The target was a Cyanovirin-N domain-containing protein.

Target sequence: MGSFHHTARNWRIKVDNGVTLFRVEVKDLHGNWVERTIRLDDHIGNTDDGSHKGCTGWFIWGGKNFTQSARDIRLEDTEWGPKLVAVMRSNDGGDRGLQGMLLGDKIENRNGELHFTGP

Starting minibinder sequence: QPSALSEEEWYFASDLANRSDESLRRMMRILSLARLRSMLERMRALVRNVPLDPPERARFQHVIRELEEAIRRREAQ

In silico complex, binder last:
């Protein structure tokens, strides 16, 4: 369902002990708004090139621990819902620059529960 | 220093490259043909003018192929 933002509100993030938490109110099938939290670092990483030489500086769904190689982490509100924004480090090229990742691409509200739908 | 492109152009390209295929295709069905053509030219200019490593090039070329396909569908309507 490409409509996460239609049943979600009051989204925000907090970096806590090196982990970025996404907190949001989502609407269940009874019409109740419930607050949920998901650890983005469980599902989002910084792509490596398969060489183990370092991070490439790209967001990737299905990866882990993006926060440890990111700075200026924030959310932007978009017409497509909340977008995670950060400057991602590339070990070979320094900072790769500002990047965005639309959270609704892989996070869904299923009856008031947040689900990571897979890479 | 950032690439020869502005920070705005890099953010534009990286944002598209980070979308899932489903999300990218859904967006392309909604946007006007004129916007799709503009996006394609911006992406082509980036790949042409910026030194990209192979993974970066592959990511941006994938976006270009998706834009080309979306435009082809619209032009066939």
């Amino acid at each position: 369902m490409g409509s996460f933002h239609h049943t979600a509100r009051n989204w925000r993030i907090k970096v806590d002990n090196g982990v970025t938490l996404f907190r949001v109110e989502v609407k269940d099938l009874h019409g109740n708004w419930v607050e949920r939290t998901i650890r983005l670092d469980d599902h989002i990483g910084n792509t490596d090139d398969g060489s183990h030489k370092g991070c490439t500086g790209w967001f990737i769904w299905g990866g882990k621990n993006f926060t440890q190689s990111a700075r200026d982490i924030r959310l932007e509100d978009t017409e497509w819902g909340p977008k995670l924004v950060a400057v991602m480090r590339s070990n070979d090229g320094g900072d790769r620059g500002l990047q965005g990742m639309l959270l609704g691409d892989k996070i869904e509200n299923r009856n008031g529960e947040l689900h990571f739908t897979g890479p | 220093q950032p690439s020869a492109l502005s920070e705005e152009e890099w953010y534009f390209a990286s944002d598209l490259a980070n979308r899932s295929d489903e999300s990218l295709r859904r967006m392309m069905r909604i946007l006007s043909l004129a916007r799709l053509r503009s996006m394609l030219e911006r992406m082509r200019a980036l790949v042409r003018n910026v030194p990209l490593d192979p993974p970066e090039r592959a990511r941006f070329q994938h976006v270009i192929r998706e834009l080309e396909e979306a435009i082809r569908r619209r032009e066939a309507q």

All structures and binding effects here were computed rather than measured, and may be mistaken.

## Design 1: Tyr11Ala

Tyr11Ala was predicted to make a much worse binder than its parent, the starting design. Tyr11, on the binder's first helix, had hydrogen-bonded to target Glu76 and Lys83 and rested against target Leu98 and Gln99. With alanine, the binder could not be placed reliably. A methyl group offers neither tyrosine's reach nor its polar tip, so both kinds of contact were probably lost.

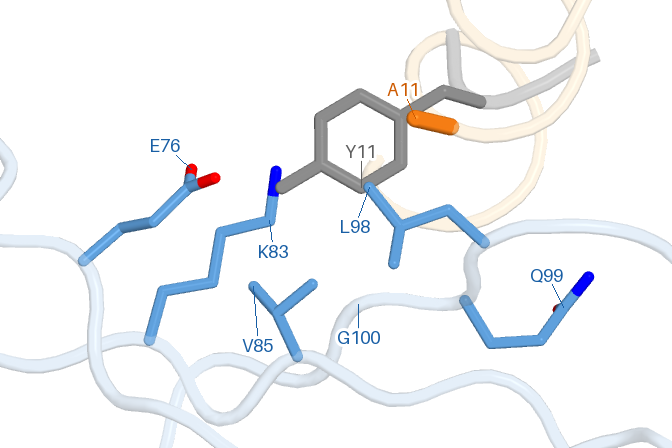
Tyr11Ala is shown near target Glu76, Lys83, Leu98 and Gln99, with the old side chain gray, the new one orange and target residues blue. These views use one predicted model apiece and draw its polar contacts as dashes; the text goes by what most predictions agree on, which may be fewer bonds.

## Design 2: Tyr11Phe

For Tyr11Phe, the predicted outcome was a loss of affinity, though a smaller one than with alanine. Phenylalanine kept the ring but lacked the hydroxyl that had bonded to target Glu76 and Lys83. Its pose was also uncertain, but the two edits together suggested that bulk and a polar tip each contributed here. The parent kept Tyr11.

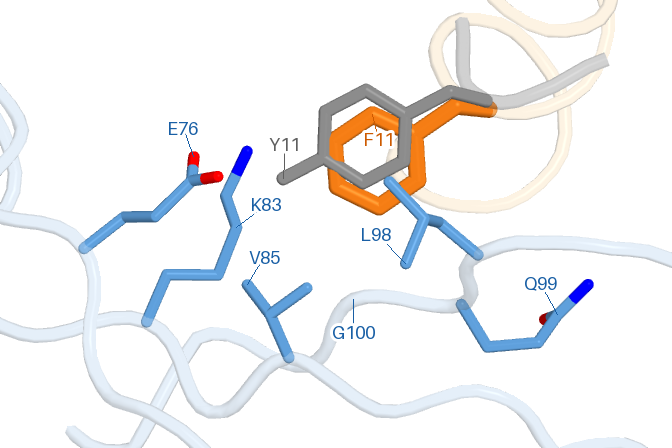
Tyr11Phe is shown among target Glu76, Lys83, Val85, Leu98 and Gln99.

## Design 3: Glu56Asp

Glu56Asp was expected to improve binding greatly. On the binder's fourth helix, Glu56 had lain against target Trp58 and Arg96, forming a salt bridge with the arginine. Aspartate, one methylene shorter, kept that bridge and the packing with Trp58, and added a hydrogen bond to the tryptophan. Binder Trp10 also gained a hydrogen bond to the backbone of target Leu98.

The charge was unchanged, so the benefit probably came from geometry, with the shorter side chain holding its carboxylate where it could serve both partners. As the best so far, this design became the parent.

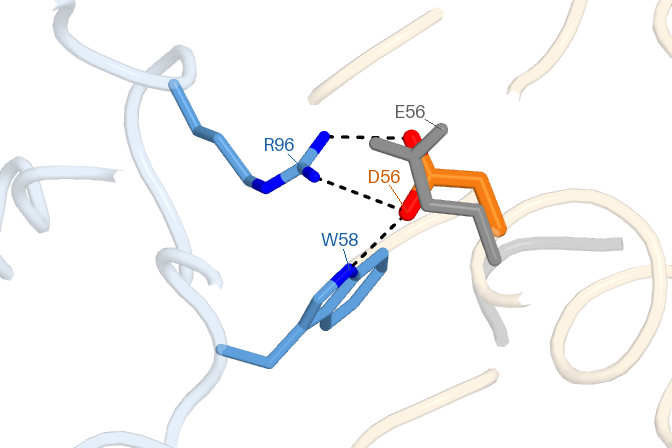
Glu56Asp is shown beside target Trp58 and Arg96.

## Design 4: Arg59Ile

With Arg59Ile, the binder was predicted to hold the target far less well. Arg59, also on the fourth helix, had leaned on target Trp58, and isoleucine did the same, so the contacts did not explain the loss. Arginine's long arm and flat, charged end may suit an aromatic ring better than a short, branched hydrocarbon does. The edit was dropped.

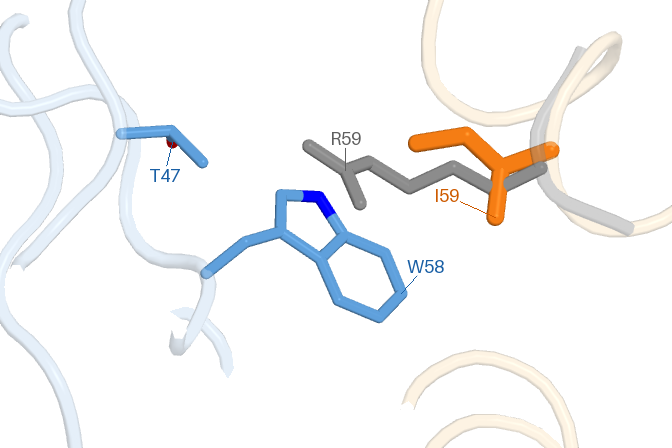
Arg59Ile is shown with target Thr47 and Trp58.

## Design 5: Arg59Tyr

Arg59Tyr was flagged in the predictions as much looser than the parent. Tyrosine still met target Trp58, but binder Ile30 lost its contact with target Trp80, perhaps because the rigid ring shifted how the binder sat. Neither an aliphatic nor an aromatic replacement had matched arginine, which suggested that simply touching Trp58 was not enough. Arg59 stayed.

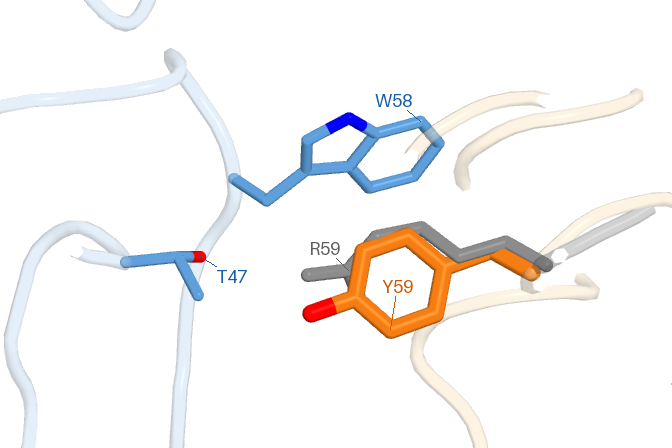
Arg59Tyr is shown with target Thr47 and Trp58.

## Design 6: Asp15Leu/Ile30Met

Asp15Leu/Ile30Met carried a large computed loss of affinity. In the parent, Asp15 on the first helix had formed a salt bridge with target Lys83, while Ile30 on the second had touched target Trp80. No dependable pose emerged for the variant. Leucine cannot pair with a lysine's charge, which offered one explanation, but methionine's share could not be separated. Neither edit was kept.

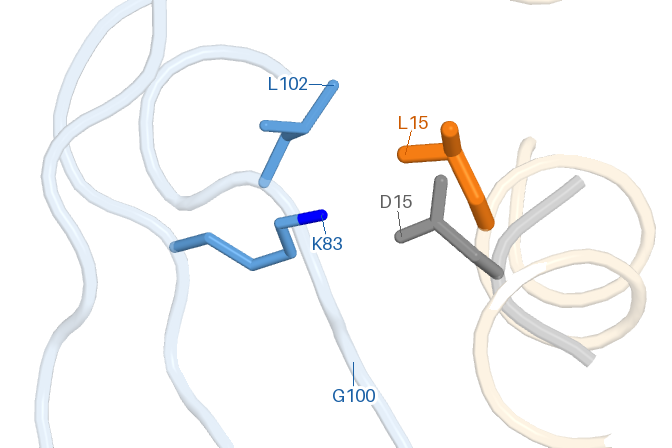
Asp15Leu is shown near target Lys83, Gly100 and Leu102.

## Design 7: Ser3Ala

Ser3Ala gave what was predicted to be a better binder. This position lay in a loop near the binder's amino terminus, and neither serine nor alanine made lasting contact with the target. Elsewhere, binder Glu22 came to rest against target Met1. Any effect was presumably indirect, and the contacts gave no clear reason for it. The new parent carried Ser3Ala/Glu56Asp.

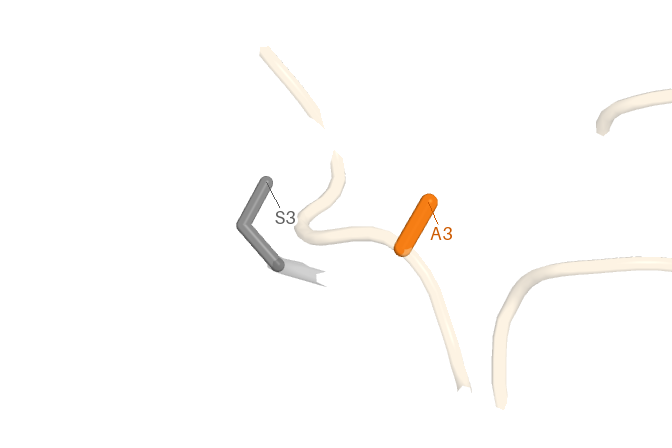
Ser3Ala is shown with no target residue near enough to draw.

## Design 8: Ala17Val

The prediction for Ala17Val was a steep fall in affinity. Both side chains touched target Trp58 from the first helix, but the surrounding contacts changed. Binder Tyr11 gained contact with target Val85, and binder Ser14 with target Gln99 and the Gly100 backbone. Meanwhile, binder Trp10 lost its hydrogen bond to the target Leu98 backbone, and binder Asn18 and Ser20 stopped packing against target Trp58 and Asp105, respectively.

Valine's extra methyl groups probably nudged the helix out of a close fit, and the new contacts apparently did not compensate. The parent retained alanine.

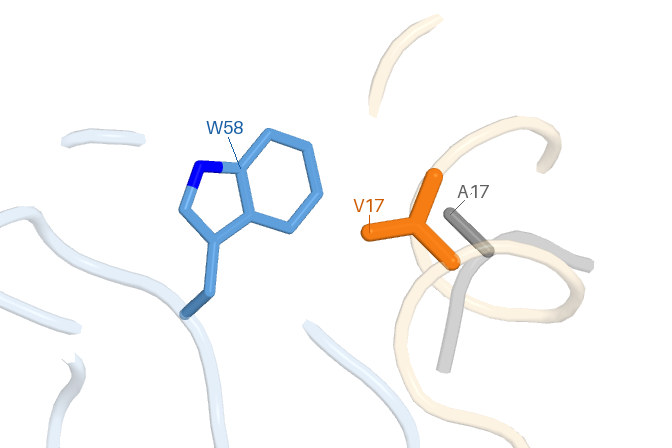
Ala17Val is shown next to target Trp58.

## Design 9: Trp10Leu/Arg59Asn

Trp10Leu/Arg59Asn was expected to weaken binding severely. Trp10, on the binder's first helix, had spread across target Trp58, Arg96 and Gly97 and hydrogen-bonded to the target backbone from Arg96 to Leu98. Binder Arg59 had also touched Trp58. The variant's placement was unresolved. Leucine lacks tryptophan's broad face and ring NH, but other edits at position 59 had already fared badly alone, so either change could have been responsible. Both were discarded.

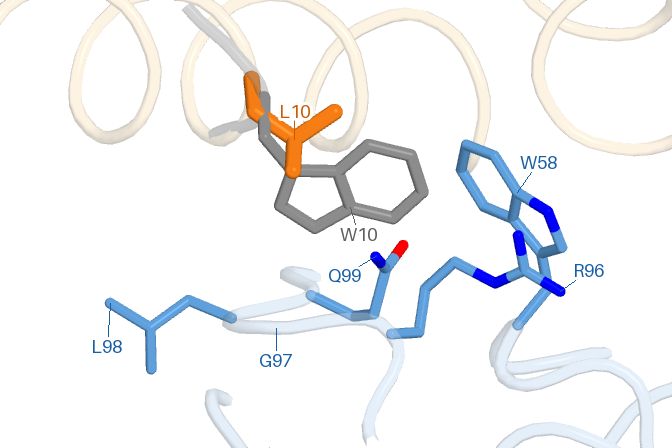
Trp10Leu is shown with target Trp58, Arg96, Gly97 and Leu98.

## Design 10: Tyr11Arg/Arg19Asn

Once Tyr11Arg/Arg19Asn was made, the binder was predicted to bind the target better. Arg11 replaced tyrosine's hydrogen bonds with a salt bridge to target Glu76, kept the packing against target Leu98 and Gln99, and reached target Val85. It also brought a positive charge close to target Lys83, a possible cost. In the loop after the first helix, binder Arg19 had rested on target Leu102, whereas Asn19 only grazed that residue and target Asp105.

Binder Asp15 gained packing and a hydrogen bond at the backbone of target Gly100, and binder Asn18 met target Met101. In exchange, binder Glu22 left target Met1, and target Asp105 lost its packing with binder Ser20 and its hydrogen bond with binder Ser23. The new salt bridge was a plausible source of the gain, although neither edit was tested alone. Both joined Ser3Ala/Glu56Asp in the parent.

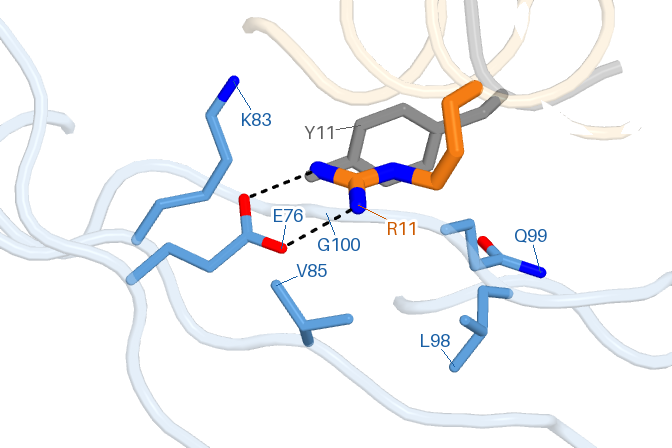
Tyr11Arg is shown among target Glu76, Lys83, Val85, Leu98 and Gln99.

## Design 11: Ser14Thr/Ser20Asp

Ser14Thr/Ser20Asp was modelled as binding far more loosely than the parent. Binder Ser14, on the first helix, had sat against target Trp58, and binder Ser20, in the following loop, had hydrogen-bonded to target Asp105 through both backbone and side chain. No convincing complex was obtained. Threonine may have crowded the tryptophan, or the new aspartate may have repelled Asp105. Both serines were retained.

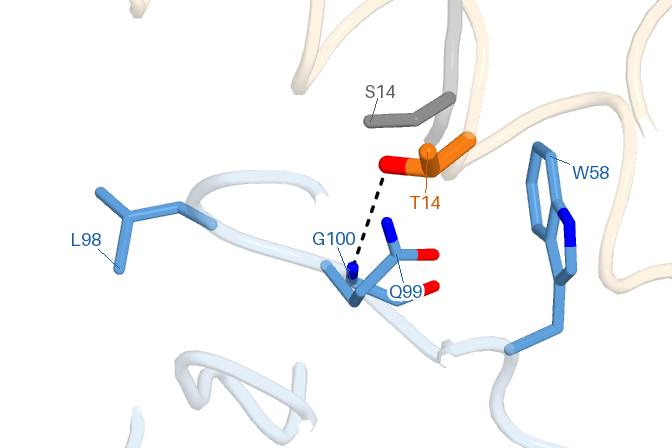
Ser14Thr is shown near target Trp58, Leu98, Gln99 and Gly100.

## Design 12: Met27Tyr/Phe60Gln

Met27Tyr/Phe60Gln was flagged for a large predicted affinity loss. Met27, on the binder's second helix, had contacted target Trp80, and Phe60, on its fourth, had contacted target Trp58. The variant could not be positioned with confidence. Polar glutamine would probably cover a tryptophan less well than phenylalanine, and tyrosine is less adaptable in shape than methionine, but their effects were not separable. The parent was unchanged.

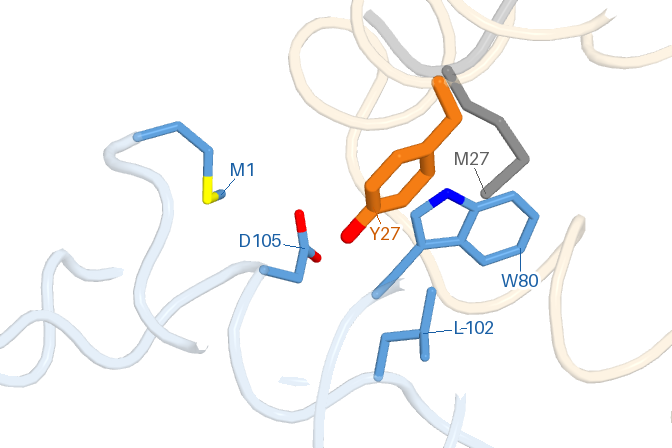
Met27Tyr is shown with target Met1, Trp80, Leu102 and Asp105.

## Design 13: Arg11Ser/Arg35Tyr

Arg11Ser/Arg35Tyr was computed to be a much poorer binder. Both binder arginines had formed salt bridges, Arg11 with target Glu76 and Arg35, on the third helix, with target Glu79. The new contacts were uncertain, but neither replacement carried a charge, and serine was probably too short to cover target Val85, Leu98 and Gln99. Either edit could have accounted for the result, and neither was carried forward.

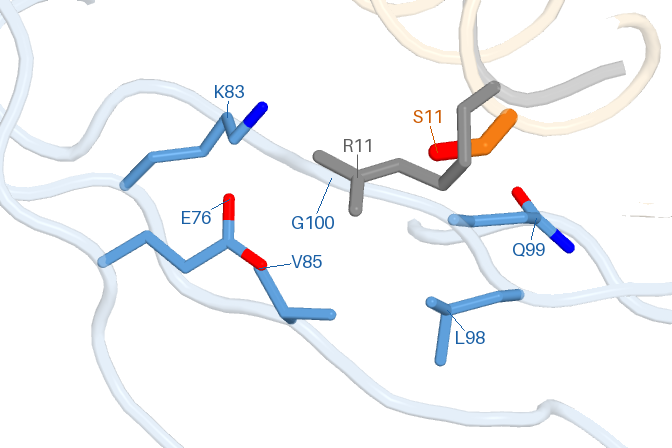
Arg11Ser is shown near target Glu76, Lys83, Val85 and Leu98.

## Design 14: Arg11Trp/Arg26Glu

For Arg11Trp/Arg26Glu, the predicted outcome was a major loss of affinity. Tryptophan offered bulk at binder position 11 but no charge to pair with target Glu76. The other edit reversed the charge of Arg26, which had touched target Met1 from the second helix. With no trustworthy pose and two simultaneous changes, the cause remained open. Both arginines stayed.

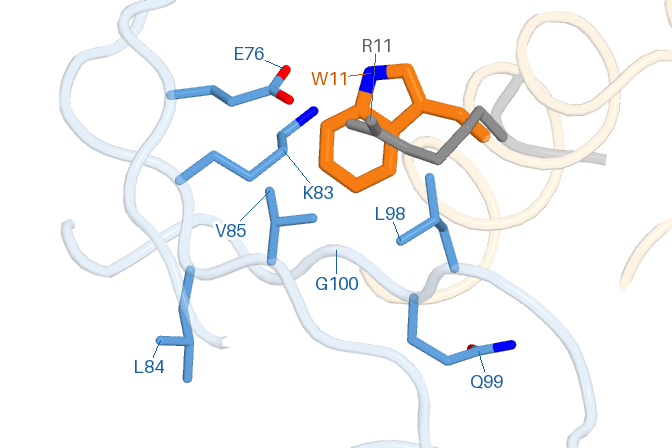
Arg11Trp is shown among target Glu76, Lys83, Val85, Leu98 and Gln99.

## Design 15: Asn18Phe/Ser23Asn

Asn18Phe/Ser23Asn was expected to weaken binding greatly. Asn18, on the binder's first helix, had nestled against target Trp58, Phe59 and Met101 while hydrogen-bonding to target Gln99 and the Gly100 backbone. Ser23, on the second helix, had touched target Asp105. The variant had no well-defined binding mode. Phenylalanine's ring could not make those hydrogen bonds and may have been too large, though Ser23Asn could also have contributed. The pair was set aside.

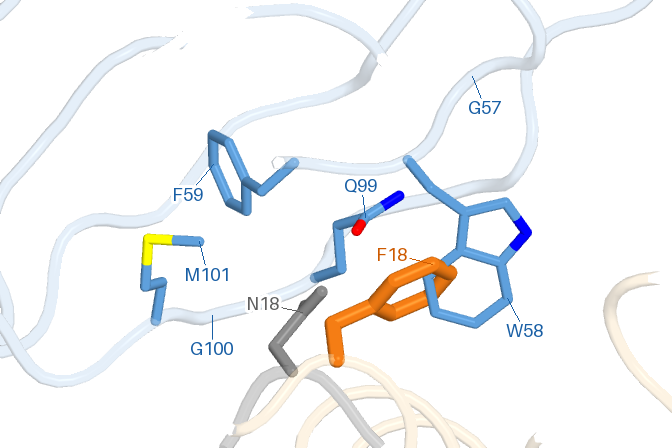
Asn18Phe is shown near target Trp58, Phe59, Gln99, Gly100 and Met101, with the variant laid onto the parent's pose.

## Design 16: Asn18Ser

With Asn18Ser alone, the binder was predicted to bind far worse. Its pose was again uncertain. Serine remained polar but was probably too short to reproduce asparagine's hydrogen bonds to target Gln99 and Gly100 or its packing against target Trp58, Phe59 and Met101. This single edit gave more direct evidence that the position needed a particular reach as well as polarity. Asn18 was kept.

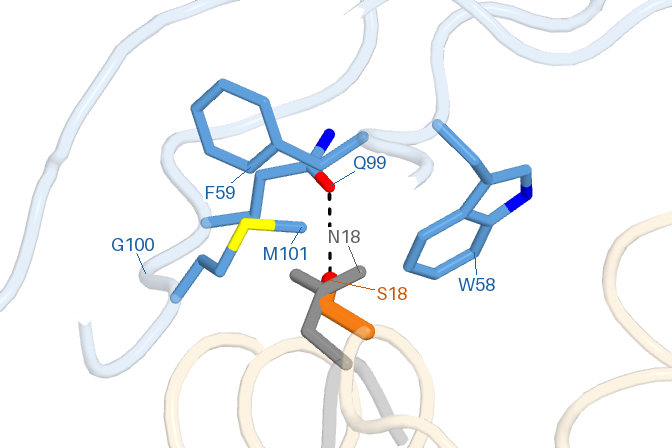
Asn18Ser is shown with target Trp58, Phe59, Gln99, Gly100 and Met101.

## Design 17: Asp15Ser/Met27Tyr

Asp15Ser/Met27Tyr came out much looser than the parent in the predictions. Binder Ser15 still touched target Lys83 and Gly100, but lacked aspartate's salt bridge to the former and hydrogen bond to the latter's backbone. Binder Tyr27 kept methionine's contact with target Trp80 and added target Leu102.

Elsewhere, binder Ser14 gained contacts with target Gln99 and Gly100, while binder Arg11 approached the like charge of target Arg74. Binder Trp10 lost its hydrogen bond to target Leu98, and binder Asn18 lost touch with target Phe59. The missing salt bridge was a reasonable suspect, but Met27Tyr had also appeared in design 12 and could not be cleared. Neither edit was adopted.

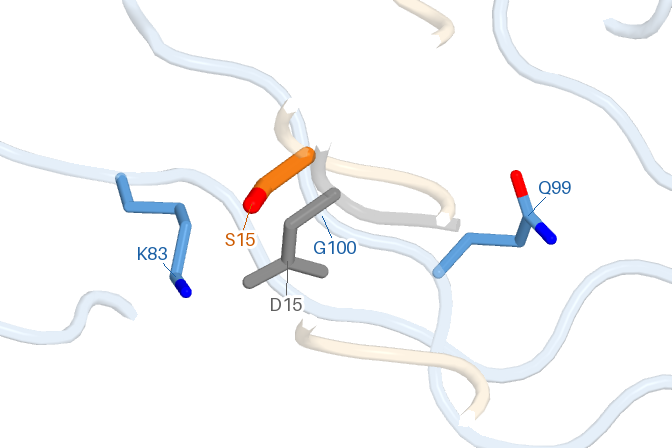
Asp15Ser is shown beside target Lys83, Gln99 and Gly100.

## Design 18: Trp10Lys/Arg26Met

Trp10Lys/Arg26Met brought a large drop in computed affinity. Binder Trp10 had covered target Trp58, Arg96 and Gly97 and bonded to the Leu98 backbone, while binder Arg26 had met target Met1. No reliable arrangement was found for the variant. Lysine removed the aromatic surface and may have been repelled by target Arg96, although a contribution from Arg26Met could not be excluded. The parent stood.

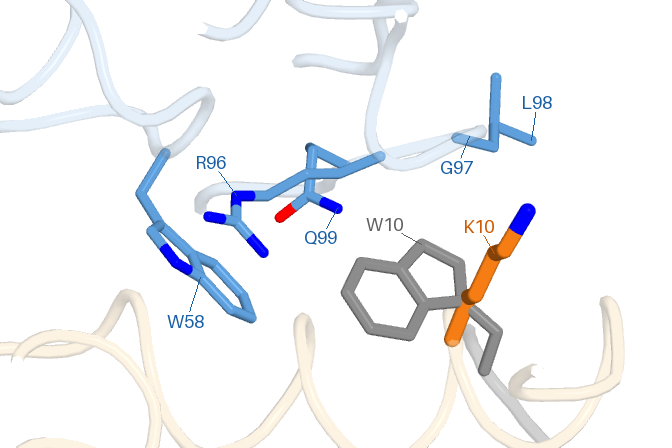
Trp10Lys is shown with target Trp58, Arg96, Gly97 and Leu98.

## What the predictions favored

The best design overall was design 10, carrying Ser3Ala/Tyr11Arg/Arg19Asn/Glu56Asp. It was predicted to bind far better than the start, and its interface was modelled with confidence.

Final sequence: QPAALSEEEWRFASDLANNSDESLRRMMRILSLARLRSMLERMRALVRNVPLDPPDRARFQHVIRELEEAIRRREAQ

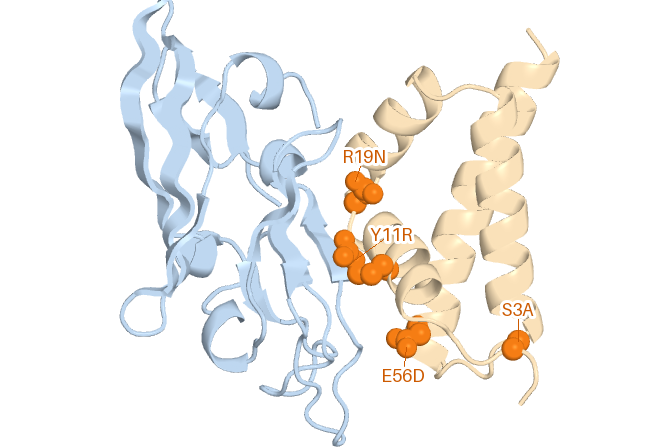
The whole final complex is shown with the target pale blue, the binder pale orange and the side chains that differ from the start as orange spheres.

The predictions favored a close fit around target Trp58, supplied by binder Trp10, Ser14, Ala17 and Asn18 on the first helix and Asp56, Arg59 and Phe60 on the fourth. Single edits supported a very small side chain at 17, an amide at 18, the shorter acid at 56 and arginine at 59, along with an unexplained preference for alanine at 3. The case for aromatic rings at 10 and 60 and serine at 14 rested on contacts and paired edits.

Around that center, the favored binder matched the target's charges, with Arg11 facing target Glu76, Asp15 facing target Lys83, Arg35 facing target Glu79 and Asp56 facing target Arg96. Position 11 appeared to need a long side chain with a tip able to engage Glu76. Binder Ser20 offered hydrogen bonds to target Asp105, and binder Met27 and Ile30 gave target Trp80 a hydrophobic surface.

The predictions argued against adding bulk at binder position 17, shortening 18, stripping the polar tip from 11 or exchanging Arg59 for an uncharged side chain. Less directly, they discouraged giving up salt bridges or placing like charges beside target Arg96 and Asp105.